# Substitutions in a nanobody modelled against a rhodanese-like protein

A phenylalanine on a β-strand was the only aromatic residue in the site examined here, on a rhodanese-like protein from *Rubinisphaera*. The site also took in a helix, the acidic loop that follows it, and neighbouring strand and loop residues. The binder was a 116-residue nanobody, numbered sequentially along its chain rather than by an antibody convention. Every structure and every judgement about binding was computed, not measured.

Target sequence: MQTINRQQARELIDNEPDLAVVEVLNQEEYADFHLPRAEHVPYGDQFDQQIEQKFSDKTRPMLVYCKNTECPASDKAASRLDELGYRSVFDYEAGKVDWKEAGLPVER

Starting nanobody sequence: QVQLQESGGGLVQPGGSLRLSCAASGDTSSISRVGWYRQSPGKQRELVATIFIANLTSHVYSVKGRFTISRENAKNAWYLQMNSLKPEDTGVYYCHAIARNGPSSWGQGTQVTVSS

Folding the sequences together gives this model.
Amino acid sequence: MQTINRQQARELIDNEPDLAVVEVLNQEEYADFHLPRAEHVPYGDQFDQQIEQKFSDKTRPMLVYCKNTECPASDKAASRLDELGYRSVFDYEAGKVDWKEAGLPVER
Amino acid sequence: QVQLQESGGGLVQPGGSLRLSCAASGDTSSISRVGWYRQSPGKQRELVATIFIANLTSHVYSVKGRFTISRENAKNAWYLQMNSLKPEDTGVYYCHAIARNGPSSWGQGTQVTVSS
């Protein structure tokens, strides 16, 4: 997996039609706001099953994120995706607060 | 549309090196991702390496550390440097371009044979 910054995350979201964008926070965080195209798969005991069910094609590029740089869930999720065999895993470490504070569009 | 032409394949001994090239023409500004795939005899085509628009790359485990994907924007070209070649690397190598909005494109392939 690779840690990416906001510019790289924006370029992937804007330019990769099959990119899977995954928020790994709880439902309340996802419902509050999320990145464009984001699906919700919380990191936890059922992450492996849920991710493989939603994203069975492991050649799809995967972008994961959580709230901010203090949130460890996206790094853990990205590492787990590598172990599950996903070929291109990107961890947007600065998270959705960084995205929103930069004035970029969000979805609810 | 994008047209792709691979080159640089050939016969090489185990331990040798080859550099594959993929030259693009047509609507090249639409390309967001290029991947190299290979098809070994009797097997399905498999992804080997990918380069994304942000210069992010990935490689399958079996070629990590031996193959390097790169791009040269001035020539609309992508490369696969293949080092420490093994007989199991034998196959037809294809470049594949994914466009931001539109159909993907495949090259016609270039043969790589690793044999003593």
């Amino acid at each position: 997996m690779q840690t990416i910054n906001r510019q790289q995350a924006r370029e992937l979201i804007d330019n990769e039609p099959d990119l899977a964008v995954v928020e790994v926070l709880n439902q309340e965080e996802y419902a509050d706001f999320h990145l464009p195209r984001a699906e919700h798969v919380p990191y936890g005991d059922q992450f492996d099953q849920q991710i493989e069910q939603k994203f069975s094609d492991k050649t799809r590029p995967m972008l994961v994120y959580c709230k901010n740089t203090e949130c460890p869930a996206s790094d853990k999720a990205a590492s787990r995706l590598d172990e599950l065999g996903y070929r291109s895993v990107f961890d947007y470490e600065a998270g959705k607060v960084d995205w929103k504070e930069a004035g970029l569009p969000v979805e609810r | 549309q994008v047209q792709l032409q691979e080159s640089g394949g050939g016969l090489v001994q185990p331990g040798g090196s080859l550099r594959l090239s993929c030259a693009a023409s047509g609507d090249t500004s639409s390309i967001s991702r290029v991947g190299w795939y290979r098809q070994s005899p009797g097997k399905q085509r498999e992804l080997v390496a990918t380069i994304f628009i942000a210069n992010l790359t990935s490689h399958v485990y079996s070629v990590k550390g031996r193959f390097t994907i790169s791009r040269e924007n001035a020539k609309n070209a992508w490369y696969l440097q293949m080092n420490s070649l093994k007989p199991e690397d034998t196959g037809v190598y294809y470049c594949h371009a994914i466009a931001r909005n539109g159909p993907s494109s495949w090259g016609q392939g270039t043969q790589v044979t690793v044999s003593s």

In the starting model, the nanobody's CDR2 lay across the target's Leu12 and Phe90, while CDR1 and CDR3 met the target's Asn15 to Asp18. Each variant was made from, and compared with, the incumbent, the best design up to that point. Substitutions always refer to the nanobody.

## F52V/R100K

With F52V/R100K, the modelled interaction got weaker. In CDR2, Phe52 had reached the target's Leu12, Glu16, Pro61, Ser88 and Phe90, whereas valine reached only Leu12 and Glu16. Lys100 in CDR3 kept the arginine's hydrogen bond to the target's Asn15. Although contacts also shifted elsewhere, the loss of the broad aromatic ring seemed the likelier cause. The starting design remained the incumbent.

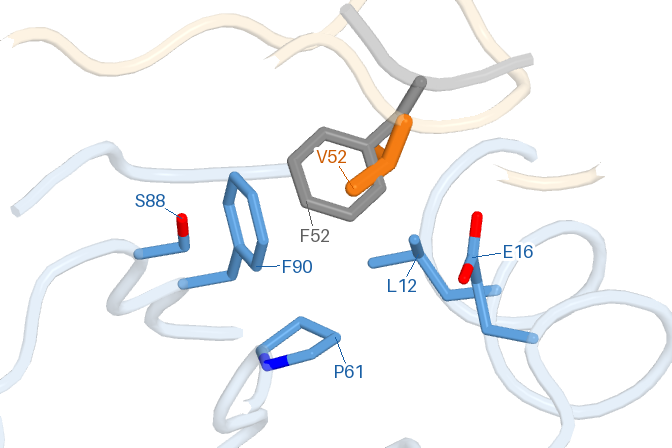
F52V beside the target's Leu12, Glu16, Pro61, Ser88 and Phe90, with the old side chain gray, the new one orange and target residues blue. Only one of the repeated predictions is pictured each time, with dashes for its possible hydrogen bonds; the text counts only contacts that most of the models share.

## A54G/I98L

The A54G/I98L variant finished about level in the prediction and was not retained. Ala54 in CDR2 had rested against the target's Gln8, while glycine only grazed Glu11. In CDR3, leucine exchanged the contact of Ile98 with the target's Pro17 for glancing approaches to Glu16 and Asp18. Neither original contact appeared essential.

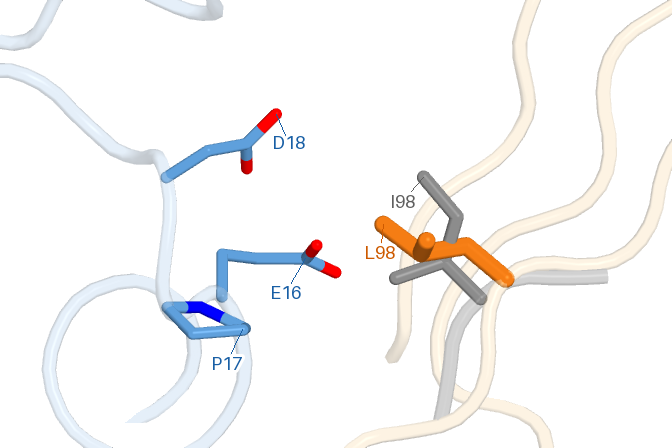
I98L near the target's Glu16, Pro17 and Asp18.

## I98M

I98M alone left predicted binding essentially unchanged, and the incumbent stood. The flexible methionine gave up the target's Pro17 and merely brushed Asp18, again suggesting that the isoleucine contributed little.

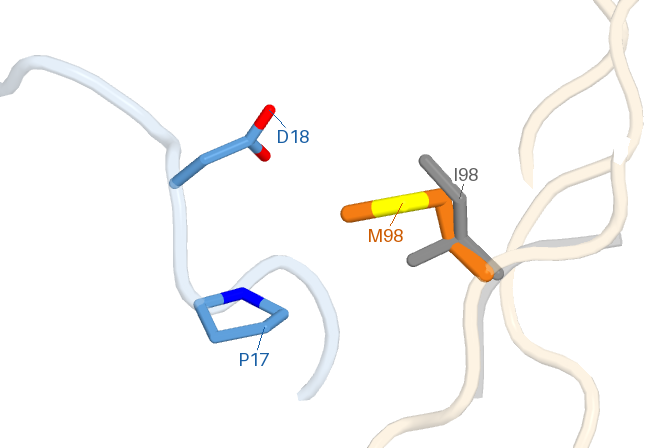
I98M near the target's Pro17 and Asp18.

## A99M

The A99M variant came out ahead in the prediction and became the incumbent. Alanine and methionine at this CDR3 position both just skimmed the target's Pro17, so direct contact did not explain the gain. The nanobody's framework residue Leu47 newly met the target's Arg87, perhaps reflecting a small adjustment of the pose, although that contact had also appeared with F52V/R100K.

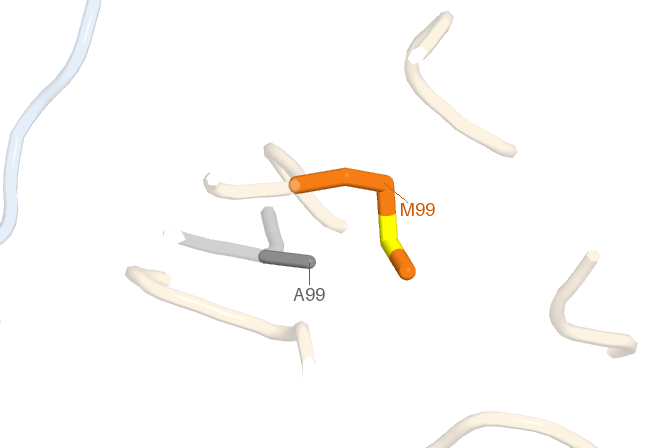
A99M, with no target residue close enough to be drawn.

## R33L

R33L made a far poorer predicted binder and was discarded. Arg33 in CDR1 had formed salt bridges with the target's Glu16 and Asp18 while lying against Glu16 and Pro61. With leucine, the nanobody could not be placed reliably on the target. Removing the positive charge that answered the acidic loop was the probable cause.

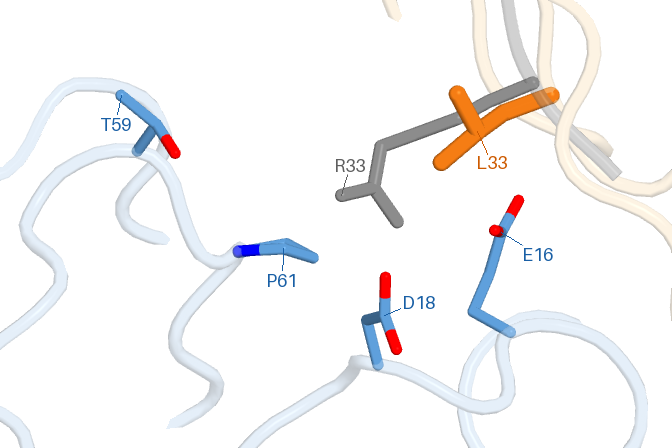
R33L with the target's Glu16, Asp18, Thr59 and Pro61.

## S32D/L56N

The S32D/L56N variant underperformed heavily in silico and was dropped. In the incumbent, Ser32 of CDR1 hydrogen-bonded to the target's Glu16, and Leu56 of CDR2 covered Ile4, Gln8, Leu12 and Phe90. The variant yielded no dependable pose. Aspartate may have repelled the acidic loop, and asparagine would be ill suited to a largely hydrophobic patch, but the effects could not be separated.

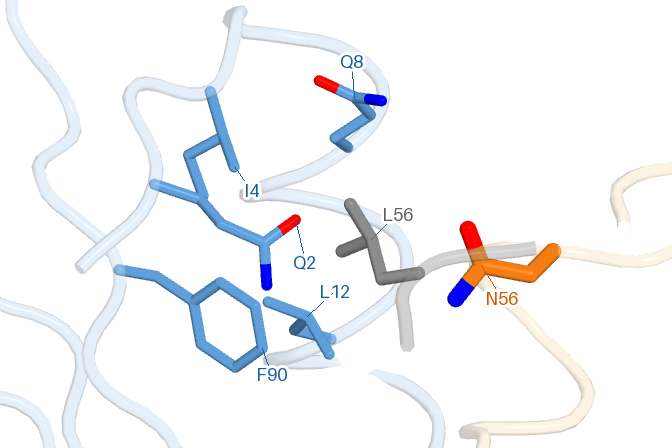
L56N laid onto the earlier design's pose, with the target's Gln2, Ile4, Gln8, Leu12 and Phe90.

## S32R/R33T/F52I/A54T

After S32R/R33T/F52I/A54T, the modelled interaction was much weaker, and the incumbent stayed. The binding geometry became too uncertain to interpret. The substitutions removed the Arg33 salt bridges and the Phe52 ring together, and enlarged the small residues that had met the target's Glu16 and Glu11. An arginine at position 32 evidently did not compensate in this combination.

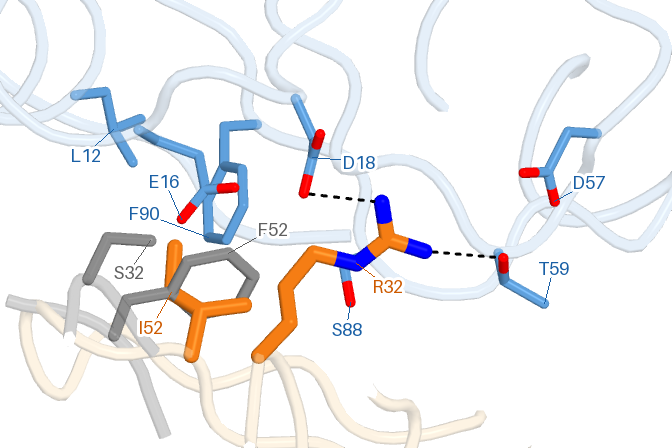
F52I and S32R with the target's Leu12, Glu16, Asp18, Asp57, Thr59, Ser88 and Phe90.

## R33V

R33V fell far behind in the prediction and was not kept. Like leucine, valine could form no salt bridge with the target's Glu16 or Asp18, and no trustworthy pose emerged. The same result from hydrophobic side chains of different sizes suggested that the arginine's charge and reach were what had been lost.

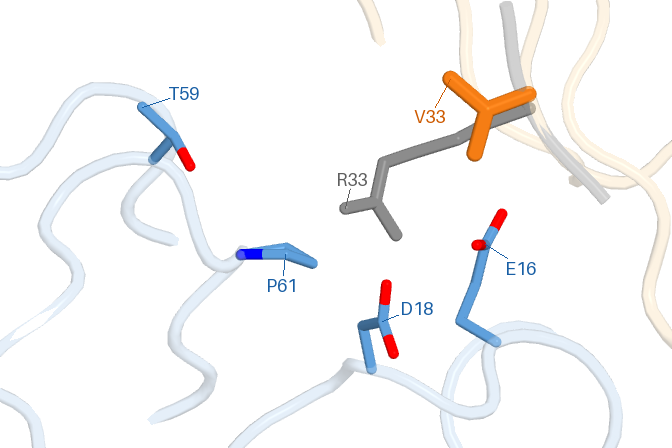
R33V with the target's Glu16, Asp18, Thr59 and Pro61.

## A54G/I98M

The A54G/I98M variant was predicted to bind far more tightly and took over as the incumbent. Ala54, by then resting on the target's Glu11, gave way to a glycine that hardly reached it, and Met98 lay against Pro17 as isoleucine had. These contacts did not account for so large a gain. Both substitutions had appeared in neutral variants before Met99 was present, so their effect may have depended on that background or on each other. Glycine might also have eased the CDR2 turn.

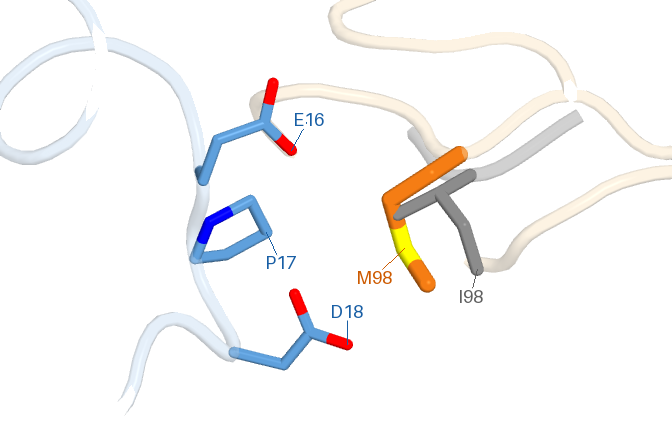
I98M with the target's Glu16, Pro17 and Asp18.

## S32R/T57S

With S32R/T57S, predicted binding became much weaker, leaving the incumbent in place. Arg32 replaced the serine's hydrogen bond to the target's Glu16 with a salt bridge and also met Asn15 and Pro17. Ser57 in CDR2 preserved the backbone hydrogen bond to the target's Gln2. However, the nanobody's Arg33, Leu47 and Arg100 lost their packing against Glu16, Thr59 and Asn15, respectively. The bulky newcomer may have crowded the interface, though a cost from T57S was not excluded.

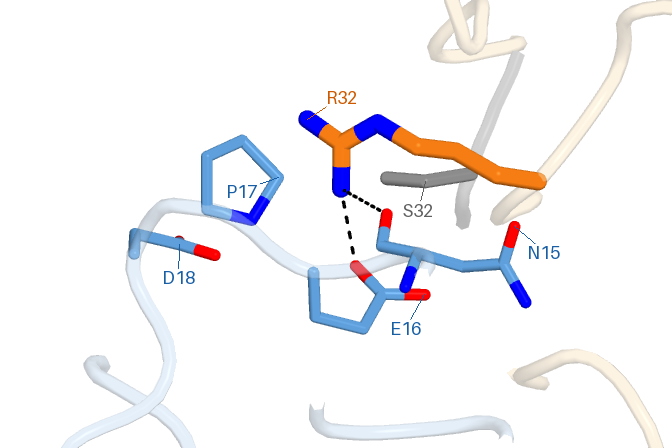
S32R with the target's Asn15, Glu16, Pro17 and Asp18.

## R100K

R100K on its own performed much like the incumbent in silico and was not adopted. Arginine had leaned on the target's Asn15, while lysine only skirted Asn15 and Pro17. This tolerance, albeit in a different background, pointed further to F52V as the liability in F52V/R100K.

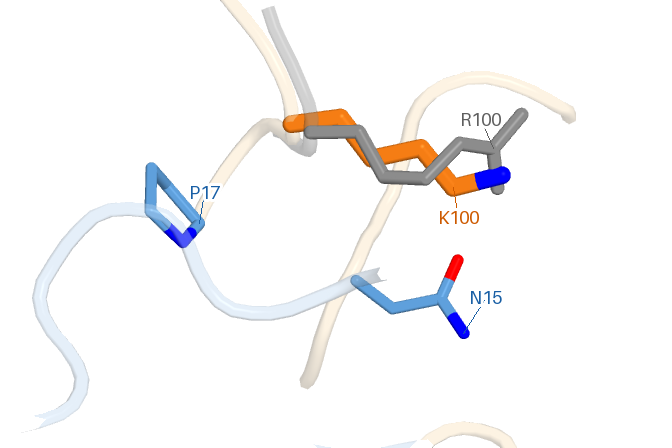
R100K near the target's Asn15 and Pro17.

## S32T/R33K/F52Y/R100K

The S32T/R33K/F52Y/R100K variant was a much poorer predicted binder and was set aside. Its conservative substitutions preserved much of the interface. Tyr52 kept the phenylalanine's contacts and added a hydrogen bond to the target's Ser88, while Lys33 kept both salt bridges but lost Pro61. Thr32 switched its hydrogen bond from Glu16 to the backbone of Asn15, a residue that Lys100 also bonded.

In the framework, Leu47 left the target's Thr59 and Arg87, and Val60 met Arg87. No single cause was evident, but the added hydrogen bonds did not make up for what was lost.

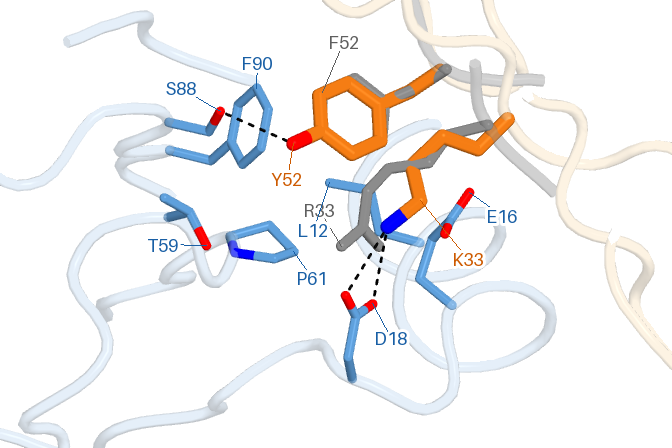
F52Y and R33K with the target's Leu12, Glu16, Asp18, Thr59, Pro61, Ser88 and Phe90.

## S32A/S58T/R100K/P103A

The S32A/S58T/R100K/P103A variant outperformed the incumbent in silico and replaced it. In CDR2, Thr58 retained the serine's hydrogen bond and packing with the target's Ser88, and additionally reached Phe90. Ala32 surrendered the hydrogen bond to Glu16, Lys100 loosened the contact with Asn15, and CDR3 position 103 made no lasting contact before or after. The threonine's extra methyl group offered a plausible explanation, although no variant isolated it.

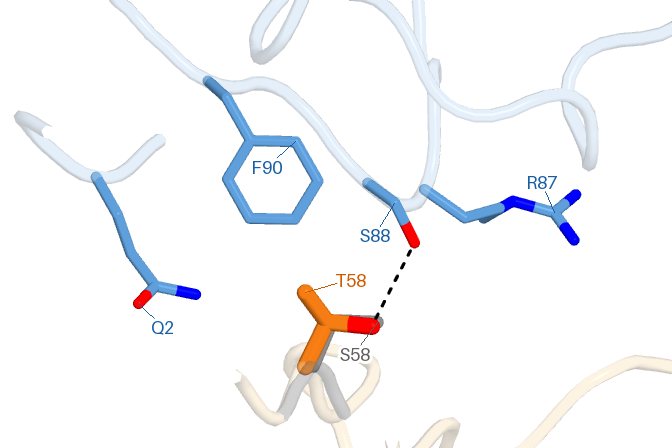
S58T with the target's Gln2, Arg87, Ser88 and Phe90.

## F52Q/I53V/G54S/K100R

F52Q/I53V/G54S/K100R came out far behind in the prediction and was not carried forward. Gln52 held only the target's Glu16, abandoning Leu12, Pro61, Ser88 and Phe90. Val53 in CDR2 still met Asn15, while Ser54 and Arg100 drew closer to Glu11 and Asn15, respectively. Exchanging the aromatic ring for a polar amide probably did the most harm, though losing Gly54 may have contributed.

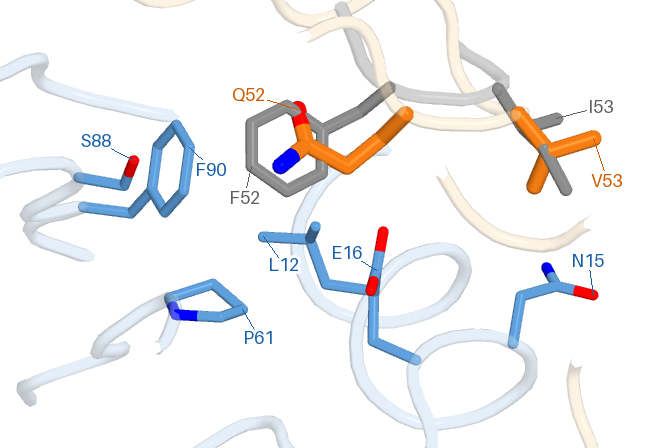
F52Q and I53V with the target's Leu12, Asn15, Glu16, Pro61, Ser88 and Phe90.

## G102N

G102N made no appreciable difference to the modelled interaction, so the incumbent was retained. Asparagine at this CDR3 position settled against the target's Pro17, which glycine had scarcely reached. Extra contact at this edge apparently offered little.

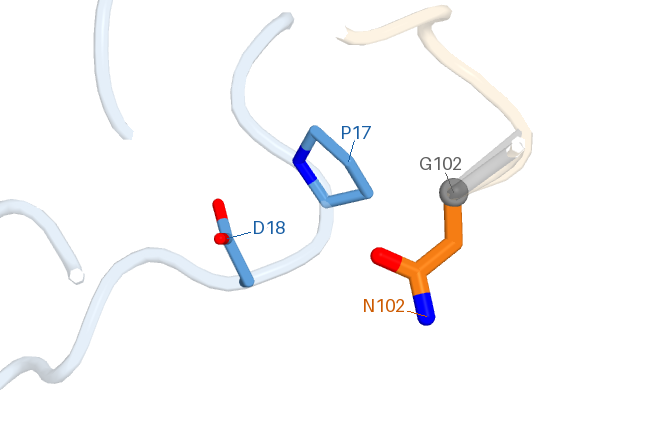
G102N near the target's Pro17 and Asp18.

## F52K/I53F/L56P/T58I

The F52K/I53F/L56P/T58I variant was predicted to bind far more weakly and was rejected. The nanobody adopted a different pose, with Lys52 hydrogen-bonded to the target's Tyr30 and positions 53, 56 and 58 out of sustained contact. Placing a charge and a proline where CDR2 had covered Leu12 and Phe90, while also removing the Thr58 hydroxyl, probably dismantled the original binding surface.

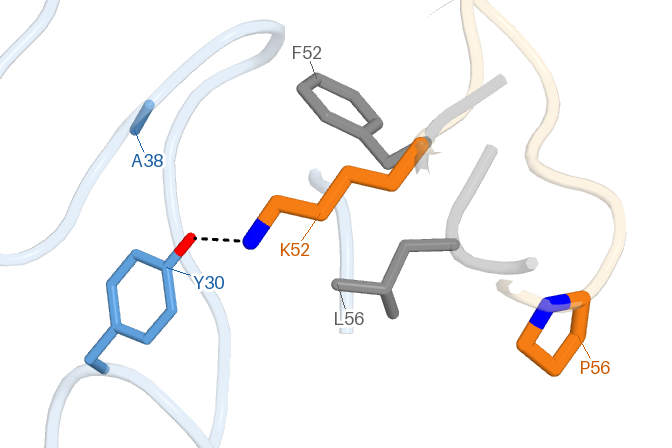
F52K and L56P, with the old binder laid onto the new pose and the target's Tyr30 and Ala38 drawn.

## The resulting design

The best design overall carried S32A/A54G/S58T/I98M/A99M/R100K/P103A. It was a far better predicted binder than the starting nanobody, and its interface was modelled with confidence.

Final nanobody sequence: QVQLQESGGGLVQPGGSLRLSCAASGDTSSIARVGWYRQSPGKQRELVATIFIGNLTTHVYSVKGRFTISRENAKNAWYLQMNSLKPEDTGVYYCHAMMKNGASSWGQGTQVTVSS

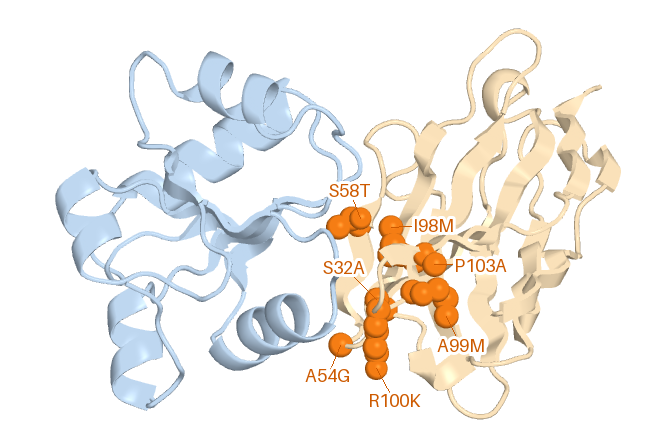
The whole final complex, with the target pale blue, the binder pale orange and side chains that differ from the start as orange spheres.

## What the predictions favored at this site

The clearest preference was for arginine at nanobody position 33, paired with the target's Glu16 and Asp18. Leucine or valine alone was enough to lose a reliable pose, and lysine appeared only in a variant that fell far behind.

The predictions also favored a hydrophobic CDR2 surface over the target's Leu12 and Phe90, formed by Phe52 and Leu56. Every variant that replaced either came out behind, though always with other substitutions present. Beside them, the best design used Thr58 to bond the target's Ser88 and touch Phe90, the Thr57 backbone to bond Gln2, Ile53 to meet Asn15, and Leu47 to cover Thr59 and Arg87.

At the margins, the favored combinations had small residues at positions 32 and 54 and methionines at 98 and 99, while positions 100 and 102 tolerated the single substitutions tried. The predictions argued against hydrophobic replacements for Arg33, small or polar residues over the hydrophobic patch and, less certainly, bulk or charge at position 32. They gave no reason to pursue extra hydrogen bonds or salt bridges at the expense of the existing packing.